Researcher: The target is the helix-turn-helix domain of an XRE-family transcriptional regulator from Clostridiaceae: MTIVAKNENLRAARLRSGMSIRMLSKTAGLSTATVSKIENKKSMPNPSTAKKICEALNSDFDNLFEITESGKGV

The starting antibody Fv is: VH: DVQLVESGGGLVQPGGSRKLSCAASGFTFSSYDMHWVRQAPEKGLEWVAYINSIGNIKYYADTVKGRFTISRDNPKNTLFLQMTSLRSEDTAMYYCAREYYSSRYQTFYMDVWGAGTTVTVSS VL: DIQLTQSPASLAVSLGQRVTISCRASESVSLDGDNFLQWYQQKPGQPPKLLIYAASVLESGVPARFSGSGSGTDFSLNIHPVEEDDIAMYFCQQDDVMPYTFGGGTKLEIK

A model of the two together, with the target as the first chain:
Amino acid sequence: MTIVAKNENLRAARLRSGMSIRMLSKTAGLSTATVSKIENKKSMPNPSTAKKICEALNSDFDNLFEITESGKGV
Amino acid sequence: DVQLVESGGGLVQPGGSRKLSCAASGFTFSSYDMHWVRQAPEKGLEWVAYINSIGNIKYYADTVKGRFTISRDNPKNTLFLQMTSLRSEDTAMYYCAREYYSSRYQTFYMDVWGAGTTVTVSS
Amino acid sequence: DIQLTQSPASLAVSLGQRVTISCRASESVSLDGDNFLQWYQQKPGQPPKLLIYAASVLESGVPARFSGSGSGTDFSLNIHPVEEDDIAMYFCQQDDVMPYTFGGGTKLEIK
């Protein structure tokens, strides 16, 4: 199982909070590249990274992320 | 005039405690994130702690985590650094600094610094 | 943590000459054309003063003889022509991710 961002929901939550990628990254304690890659589906967050983003946006996990069975082992 | 004034430094014994203050004036203090940065004698700059404008997000350098606490009193325009379990390595000039965000250039930088207050940890 | 390595650690130059100070990051501090790197000047007995942010943008009131360049992991501060008022320590600093980190500093003297 892997965590993937609901990228449109994540972007919308960030924008509604009045945050740039830079501001979200600082609030979440993550590098700017990490947040950018997750929002643009270029990287899958680990559980702690997803938690940090949810806390920074004051949003529930299910609003911003989903768990997929694929795992993409291939 | 935008100004930051630190106070509360001095001589303290190892294992002791000290609370630093930074008084802000000339700007809307509650709108700005703040930092503490220190500089040991004849050494470089070391970032110590961060607090966001409303005070609910804090970060610390690993060298001080668990021993130092950053806080702010926005109605009184004052930033604090509570230091405990002080060690000789904590001897330094301590600066408070205001953070500015440029949305145009997507960067955070410390645009205003206080003159600093010295903490000396010695037997 | 992102380490910043400055070189040289110190230098002495004649008035009017050019100085180049290097700052190298242990990992990129840039994204999509934005650079997360500052330069600060610290004169003896004074707090640090912001010179340059975003690698190349001069802070208000900073003389045009200061300039910054670079991206990714390699950045430079240039001073030309050097004046006596430029005797100071110079530090680079990254704002990409906490903990924010500073370079070890470069001491500039006039010979």
């Amino acid at each position: 199982m892997t965590i993937v961002a609901k990228n449109e929901n994540l972007r919308a939550a960030r924008l509604r909070s009045g945050m740039s990628i830079r501001m979200l990254s600082k609030t979440a304690g993550l590098s700017t590249a990490t947040v950018s890659k997750i929002e643009n589906k270029k990287s899958m967050p680990n559980p702690s990274t997803a938690k940090k983003i949810c806390e920074a946006l004051n949003s529930d996990f299910d609003n911003l992320f989903e768990i997929t069975e694929s795992g993409k082992g291939v | 005039d935008v100004q930051l004034v630190e106070s509360g430094g001095g001589l303290v014994q190892p294992g002791g405690s000290r609370k630093l203050s930074c008084a802000a004036s000339g700007f809307t203090f509650s709108s700005y994130d703040m930092h503490w940065v220190r500089q040991a004698p004849e050494k470089g700059l070391e970032w110590v702690a961060y607090i966001n404008s409303i005070g609910n997000i804090k970060y610390y350098a690993d060298t001080v985590k668990g021993r130092f606490t950053i806080s702010r009193d926005n109605p009184k325009n004052t930033l604090f650094l509570q230091m405990t379990s002080l060690r000789s390595e904590d001897t330094a000039m301590y600066y408070c600094a205001r953070e500015y965000y440029s949305s145009r250039y997507q960067t955070f930088y410390m645009d205003v610094w206080g003159a600093g207050t010295t903490v000396t940890v010695s037997s | 943590d992102i380490q910043l390595t400055q070189s040289p650690a110190s230098l002495a130059v004649s008035l009017g000459q050019r100085v180049t100070i290097s700052c190298r990051a242990s990992e990129s501090v840039s994204l999509d054309g934005d650079n997360f790197l500052q330069w600060y000047q610290q004169k003896p007995g004074q707090p640090p003063k912001l010179l340059i942010y975003a690698a190349s943008v001069l802070e208000s009131g900073v003389p045009a003889r200061f300039s910054g360049s670079g991206s990714g992991t390699d950045f430079s501060l240039n001073i030309h022509p050097v004046e006596e008022d430029d005797i100071a320590m110079y530090f680079c600093q990254q704002d990409d991710v906490m903990p924010y980190t500073f370079g070890g500093g470069t001491k500039l003297e006039i010979k």

How does it sit?

Modeller: These structures and binding outcomes are all computed, with no experiment behind them. Numbering runs sequentially along each chain. The Fv covers a target helix bearing Arg22, Met23, Lys26 and Thr27, and the stretch beyond it through Ala33. Heavy Asp33 and Glu99 form salt bridges with target Lys26, while light Asp95 and Asp96 do so with target Arg22. Aromatic side chains pack around both.

Researcher: I'm considering phenylalanine in place of light Met98. Is predicted binding better or worse?

Modeller: Better, so this becomes the working design. Both residues pack against target Lys26, and a rigid ring may support the lysine's long hydrocarbon stem better. The gain comes despite heavy Tyr59 losing its hydrogen bond to that lysine's backbone.

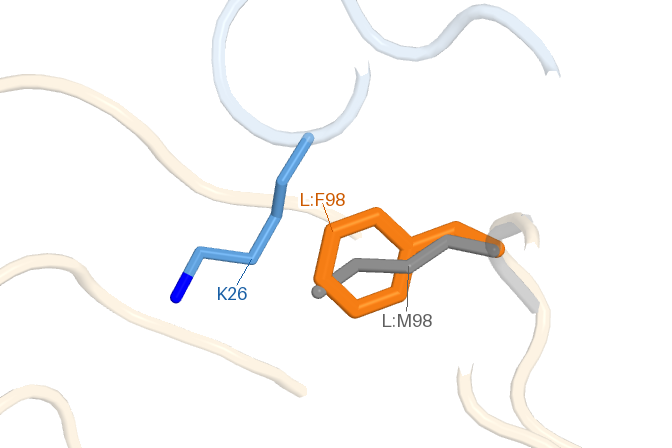
Phenylalanine in place of light Met98 beside target Lys26, with the old side chain gray, the new one orange and target residues blue. Dashes in these pictures mark polar contacts in a single prediction; only those that persist from model to model count as bonds in the text.

Researcher: Would it bind better or worse with valine in place of light Phe36?

Modeller: Far worse, by prediction, and no reliable pose emerges. The phenylalanine in CDR-L1 lies against target Arg22 and Thr32, and valine is probably too short to cover them. Phe36 stays.

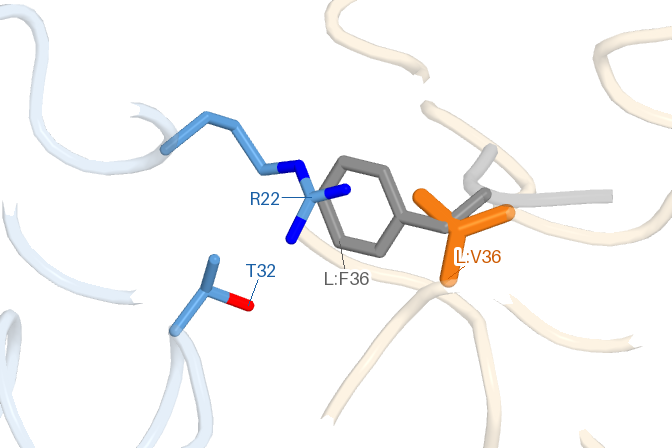
Valine in place of light Phe36, with target Arg22 and Thr32.

Researcher: Should leucine in place of heavy Gln106 bind worse than the working design?

Modeller: No, it is predicted to be about the same, and Gln106 stays. Leucine loses the packing against target Arg22 but keeps the hydrogen bond, which comes from the binder's backbone and needs no particular side chain.

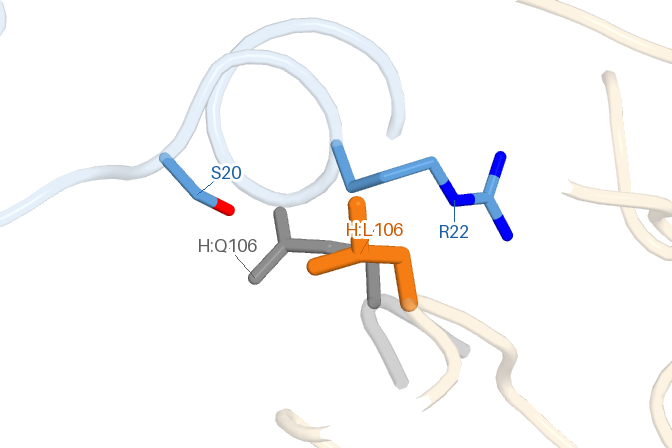
Leucine in place of heavy Gln106, with target Ser20 and Arg22.

Researcher: Is a design with alanine in place of heavy Ser53 better or worse?

Modeller: Neither, the prediction is about level. Neither side chain makes steady contact with the target from this spot in CDR-H2. The working design keeps serine.

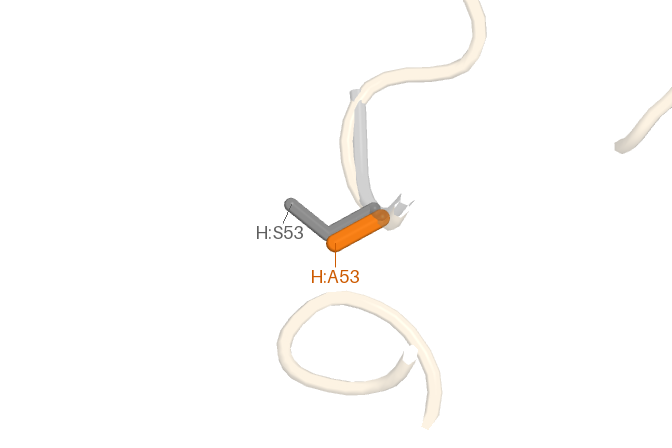
Alanine in place of heavy Ser53, with no target residue near enough to draw.

Researcher: What happens to binding with arginine in place of heavy Phe108?

Modeller: It is predicted to fall sharply, leaving no dependable pose, so Phe108 stays. That CDR-H3 ring packs against target Arg22, Met23 and Lys26. Arginine would replace a nonpolar surface with a positive charge between two others, which likely repel it.

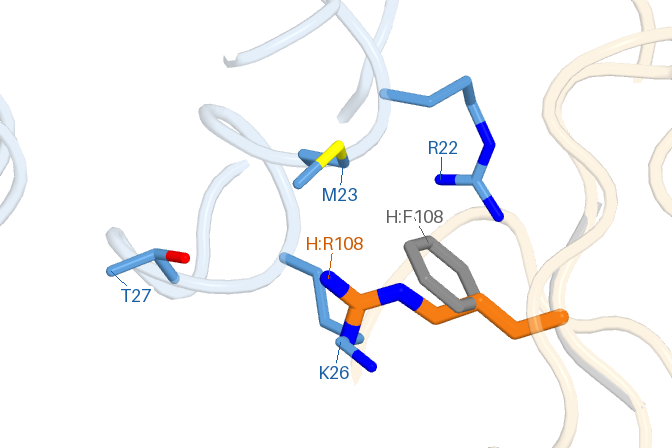
Arginine in place of heavy Phe108, overlaid on the earlier pose with target Arg22, Met23, Lys26 and Thr27.

Researcher: Should we expect weaker binding with leucine in place of light Asp96?

Modeller: Yes, much weaker, and the complex cannot be placed with confidence. The aspartate hydrogen-bonds to the side chain and backbone of target Thr32, and its own backbone bonds to Arg22. Leucine's side chain cannot accept hydrogen bonds, which may explain the loss. Asp96 stays.

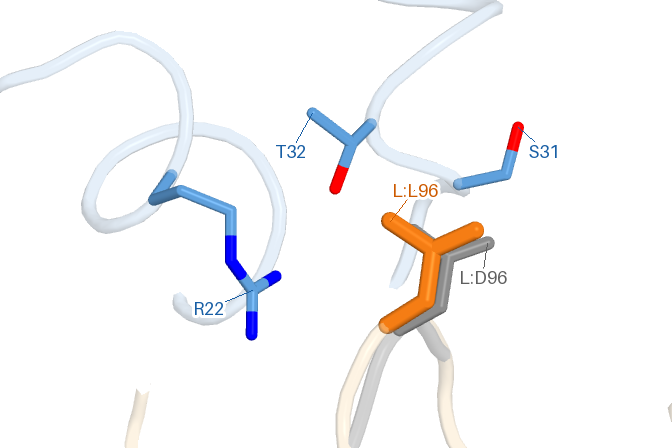
Leucine in place of light Asp96, overlaid on the earlier pose with target Arg22, Ser31 and Thr32.

Researcher: Would tyrosine in place of heavy Asp33 bind better or worse?

Modeller: Worse, as modelled. Tyrosine packs against target Met23 and Lys26, and light Tyr100 gains a hydrogen bond to that lysine, but the aspartate's salt bridge to it is gone. The charge pairing seems worth more, and Asp33 stays.

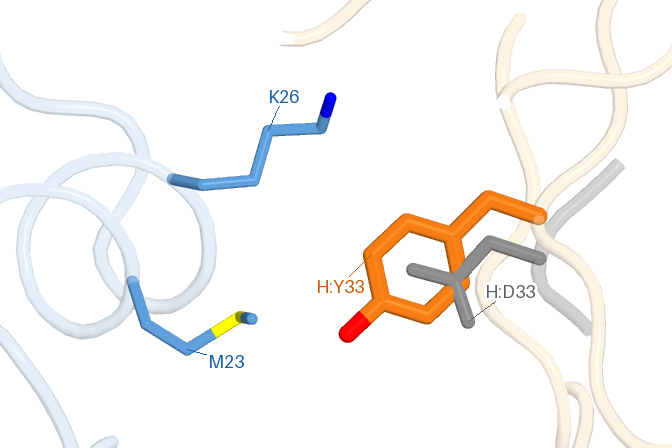
Tyrosine in place of heavy Asp33, with target Met23 and Lys26.

Researcher: And with tryptophan in place of light Tyr100?

Modeller: Predicted binding improves, and the mutation joins the working design. Both rings only graze target Lys26, so the contacts don't explain the gain. The larger ring might fill space beside the lysine.

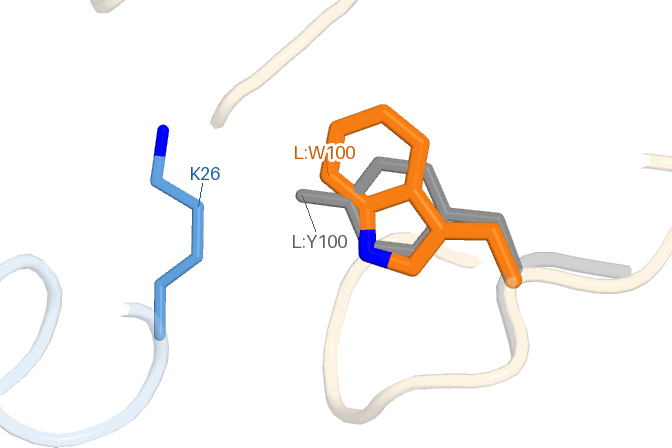
Tryptophan in place of light Tyr100, with target Lys26.

Researcher: Take glutamate in place of heavy Asp33, asparagine in place of heavy Tyr59 and aspartate in place of light Phe36, together. Should that bind worse?

Modeller: Yes, the prediction is far worse, without a credible pose, and none is kept. Asp33 pairs with target Lys26, Tyr59 hydrogen-bonds to the target backbone at Thr27, Ala28 and Gly29, and Phe36 covers Arg22 and Thr32. Losing two rings could be costly, but no single mutation can be blamed.

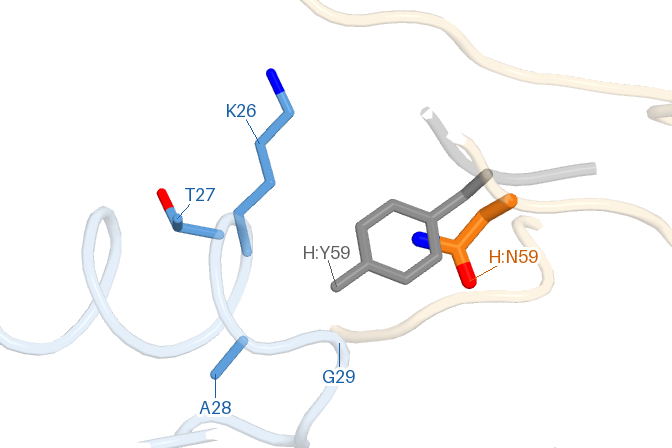
Asparagine in place of heavy Tyr59, with target Lys26, Thr27, Ala28 and Gly29.

Researcher: Is a design with aspartate in place of heavy Glu99 better or worse?

Modeller: Better in the prediction, so it is carried forward. Both acids form a salt bridge with target Lys26. Aspartate is one carbon shorter and may hold the charge in place with less freedom to move, though the contacts show no difference.

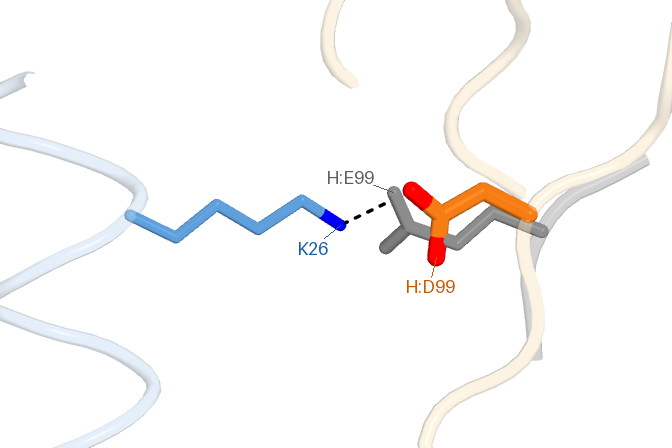
Aspartate in place of heavy Glu99, with target Lys26.

Researcher: How would it bind with proline in place of heavy Tyr101, tyrosine in place of light Phe36 and leucine in place of light Phe98?

Modeller: Far worse, computationally, with no trustworthy pose, so all are dropped. Tyr101 hydrogen-bonds to target Ser20 and packs on Met23, while the phenylalanines lie against Arg22, Thr32 and Lys26. Proline cannot make that side-chain bond and might distort CDR-H3, but the three effects cannot be separated.

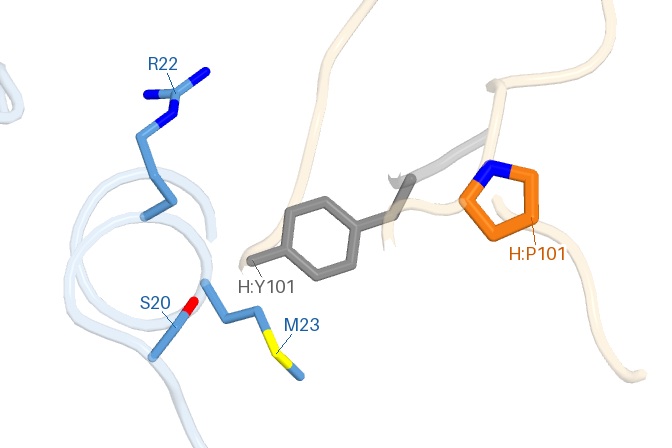
Proline in place of heavy Tyr101, overlaid on the earlier pose with target Ser20, Arg22 and Met23.

Researcher: Should serine in place of light Asp95 weaken binding?

Modeller: Yes, the predicted drop is large and the pose becomes uncertain. Asp95 holds target Arg22 through a salt bridge and a backbone hydrogen bond. Serine is short and neutral, so the missing charge is the likely cause. The mutation is set aside.

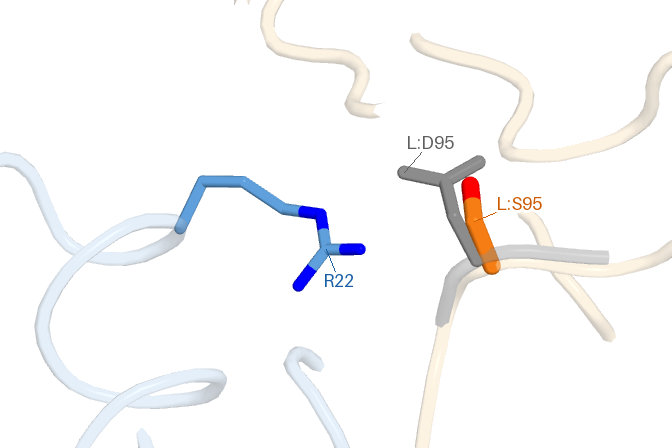
Serine in place of light Asp95, with target Arg22.

Researcher: Does leucine in place of heavy Ile57 come out better or worse?

Modeller: Worse, by prediction, so Ile57 stays. Both touch target Thr27, but heavy Tyr59 loses its packing on Thr27 and its bond to Ala28's backbone. Heavy Gln106 trades its backbone bond to target Arg22 for a hydrogen bond to Ser20. The different branching may shift how the heavy chain sits.

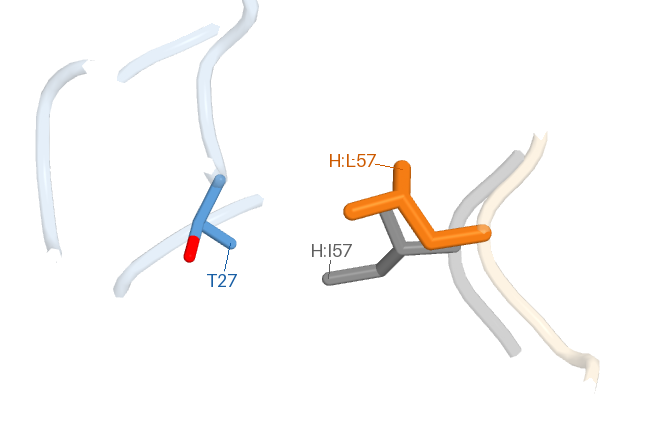
Leucine in place of heavy Ile57, with target Thr27.

Researcher: What about lysine in place of heavy Ser53, phenylalanine in place of heavy Met110 and glutamate in place of light Asp95?

Modeller: Together they are predicted to bind better, and all enter the working design. Glutamate keeps the salt bridge and backbone bond to target Arg22, and light Trp100 now packs against Lys26. Neither heavy position contacts the target steadily, before or after. The gain can only be assigned to the set.

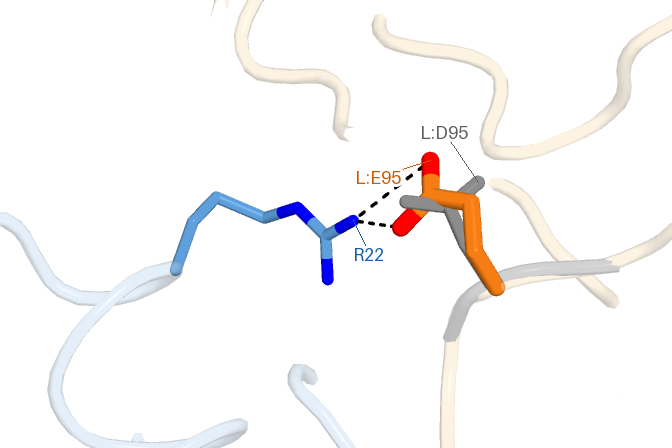
Glutamate in place of light Asp95, with target Arg22.

Researcher: Should leucine in place of heavy Tyr101 bind worse?

Modeller: Yes, predicted binding falls, and Tyr101 stays. Leucine still packs against target Met23 but loses the hydrogen bond to Ser20, suggesting that this position benefits from a polar tip as well as bulk.

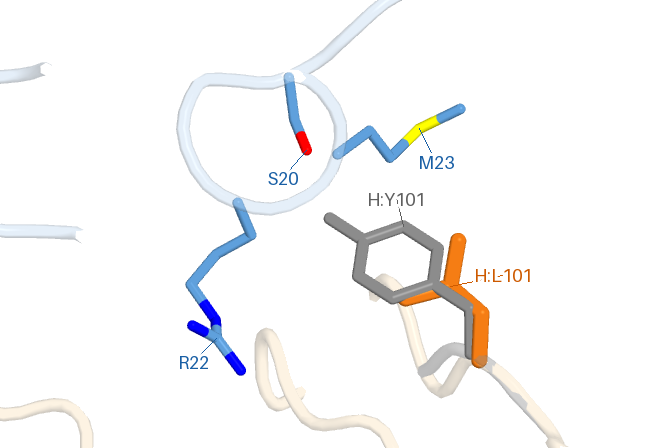
Leucine in place of heavy Tyr101, with target Ser20, Arg22 and Met23.

Researcher: Is alanine in place of heavy Lys53 better or worse?

Modeller: Neither, predicted binding is similar, and Lys53 remains. Neither residue holds a target contact, so the lysine probably contributed little to the earlier combined gain.

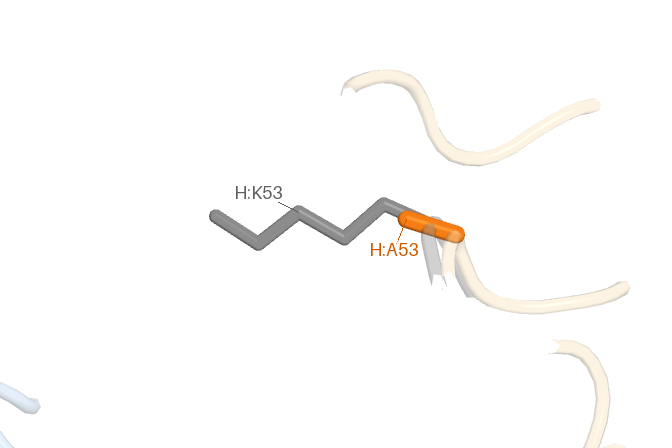
Alanine in place of heavy Lys53, with no target residue near enough to draw.

Researcher: Which design is best overall?

Modeller: The one with heavy Lys53, Asp99 and Phe110 and light Glu95, Phe98 and Trp100. It is predicted to bind far better than the start, with a confidently modelled interface: VH: DVQLVESGGGLVQPGGSRKLSCAASGFTFSSYDMHWVRQAPEKGLEWVAYINKIGNIKYYADTVKGRFTISRDNPKNTLFLQMTSLRSEDTAMYYCARDYYSSRYQTFYFDVWGAGTTVTVSS VL: DIQLTQSPASLAVSLGQRVTISCRASESVSLDGDNFLQWYQQKPGQPPKLLIYAASVLESGVPARFSGSGSGTDFSLNIHPVEEDDIAMYFCQQEDVFPWTFGGGTKLEIK

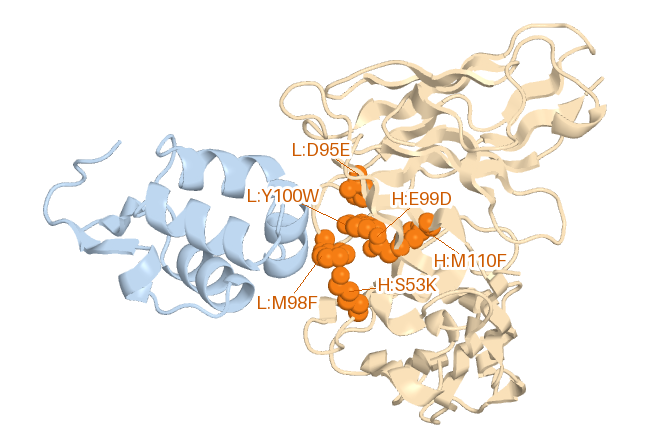
The final complex, with the target pale blue, the binder pale orange and side chains that differ from the start as orange spheres.

Researcher: What does this target want from a binder?

Modeller: The predictions favor acids and aromatic rings around its Arg22 and Lys26. For Lys26, that means aspartates at heavy 33 and 99, with rings at heavy 50 and light 98 and 100. For Arg22, it means an acid at light 95, aspartate at light 96, which also bonds to target Thr32, and phenylalanine at light 36. Heavy Phe108 spans both basic residues.

At the edges, they favor heavy Tyr101 reaching target Ser20, and heavy Ile57 and Tyr59 at the helix end near Thr27. Heavy 53 and 106 tolerate the changes tried. The predictions argue against neutralizing the acids, shrinking light Phe36 or putting a positive charge between the target's arginine and lysine.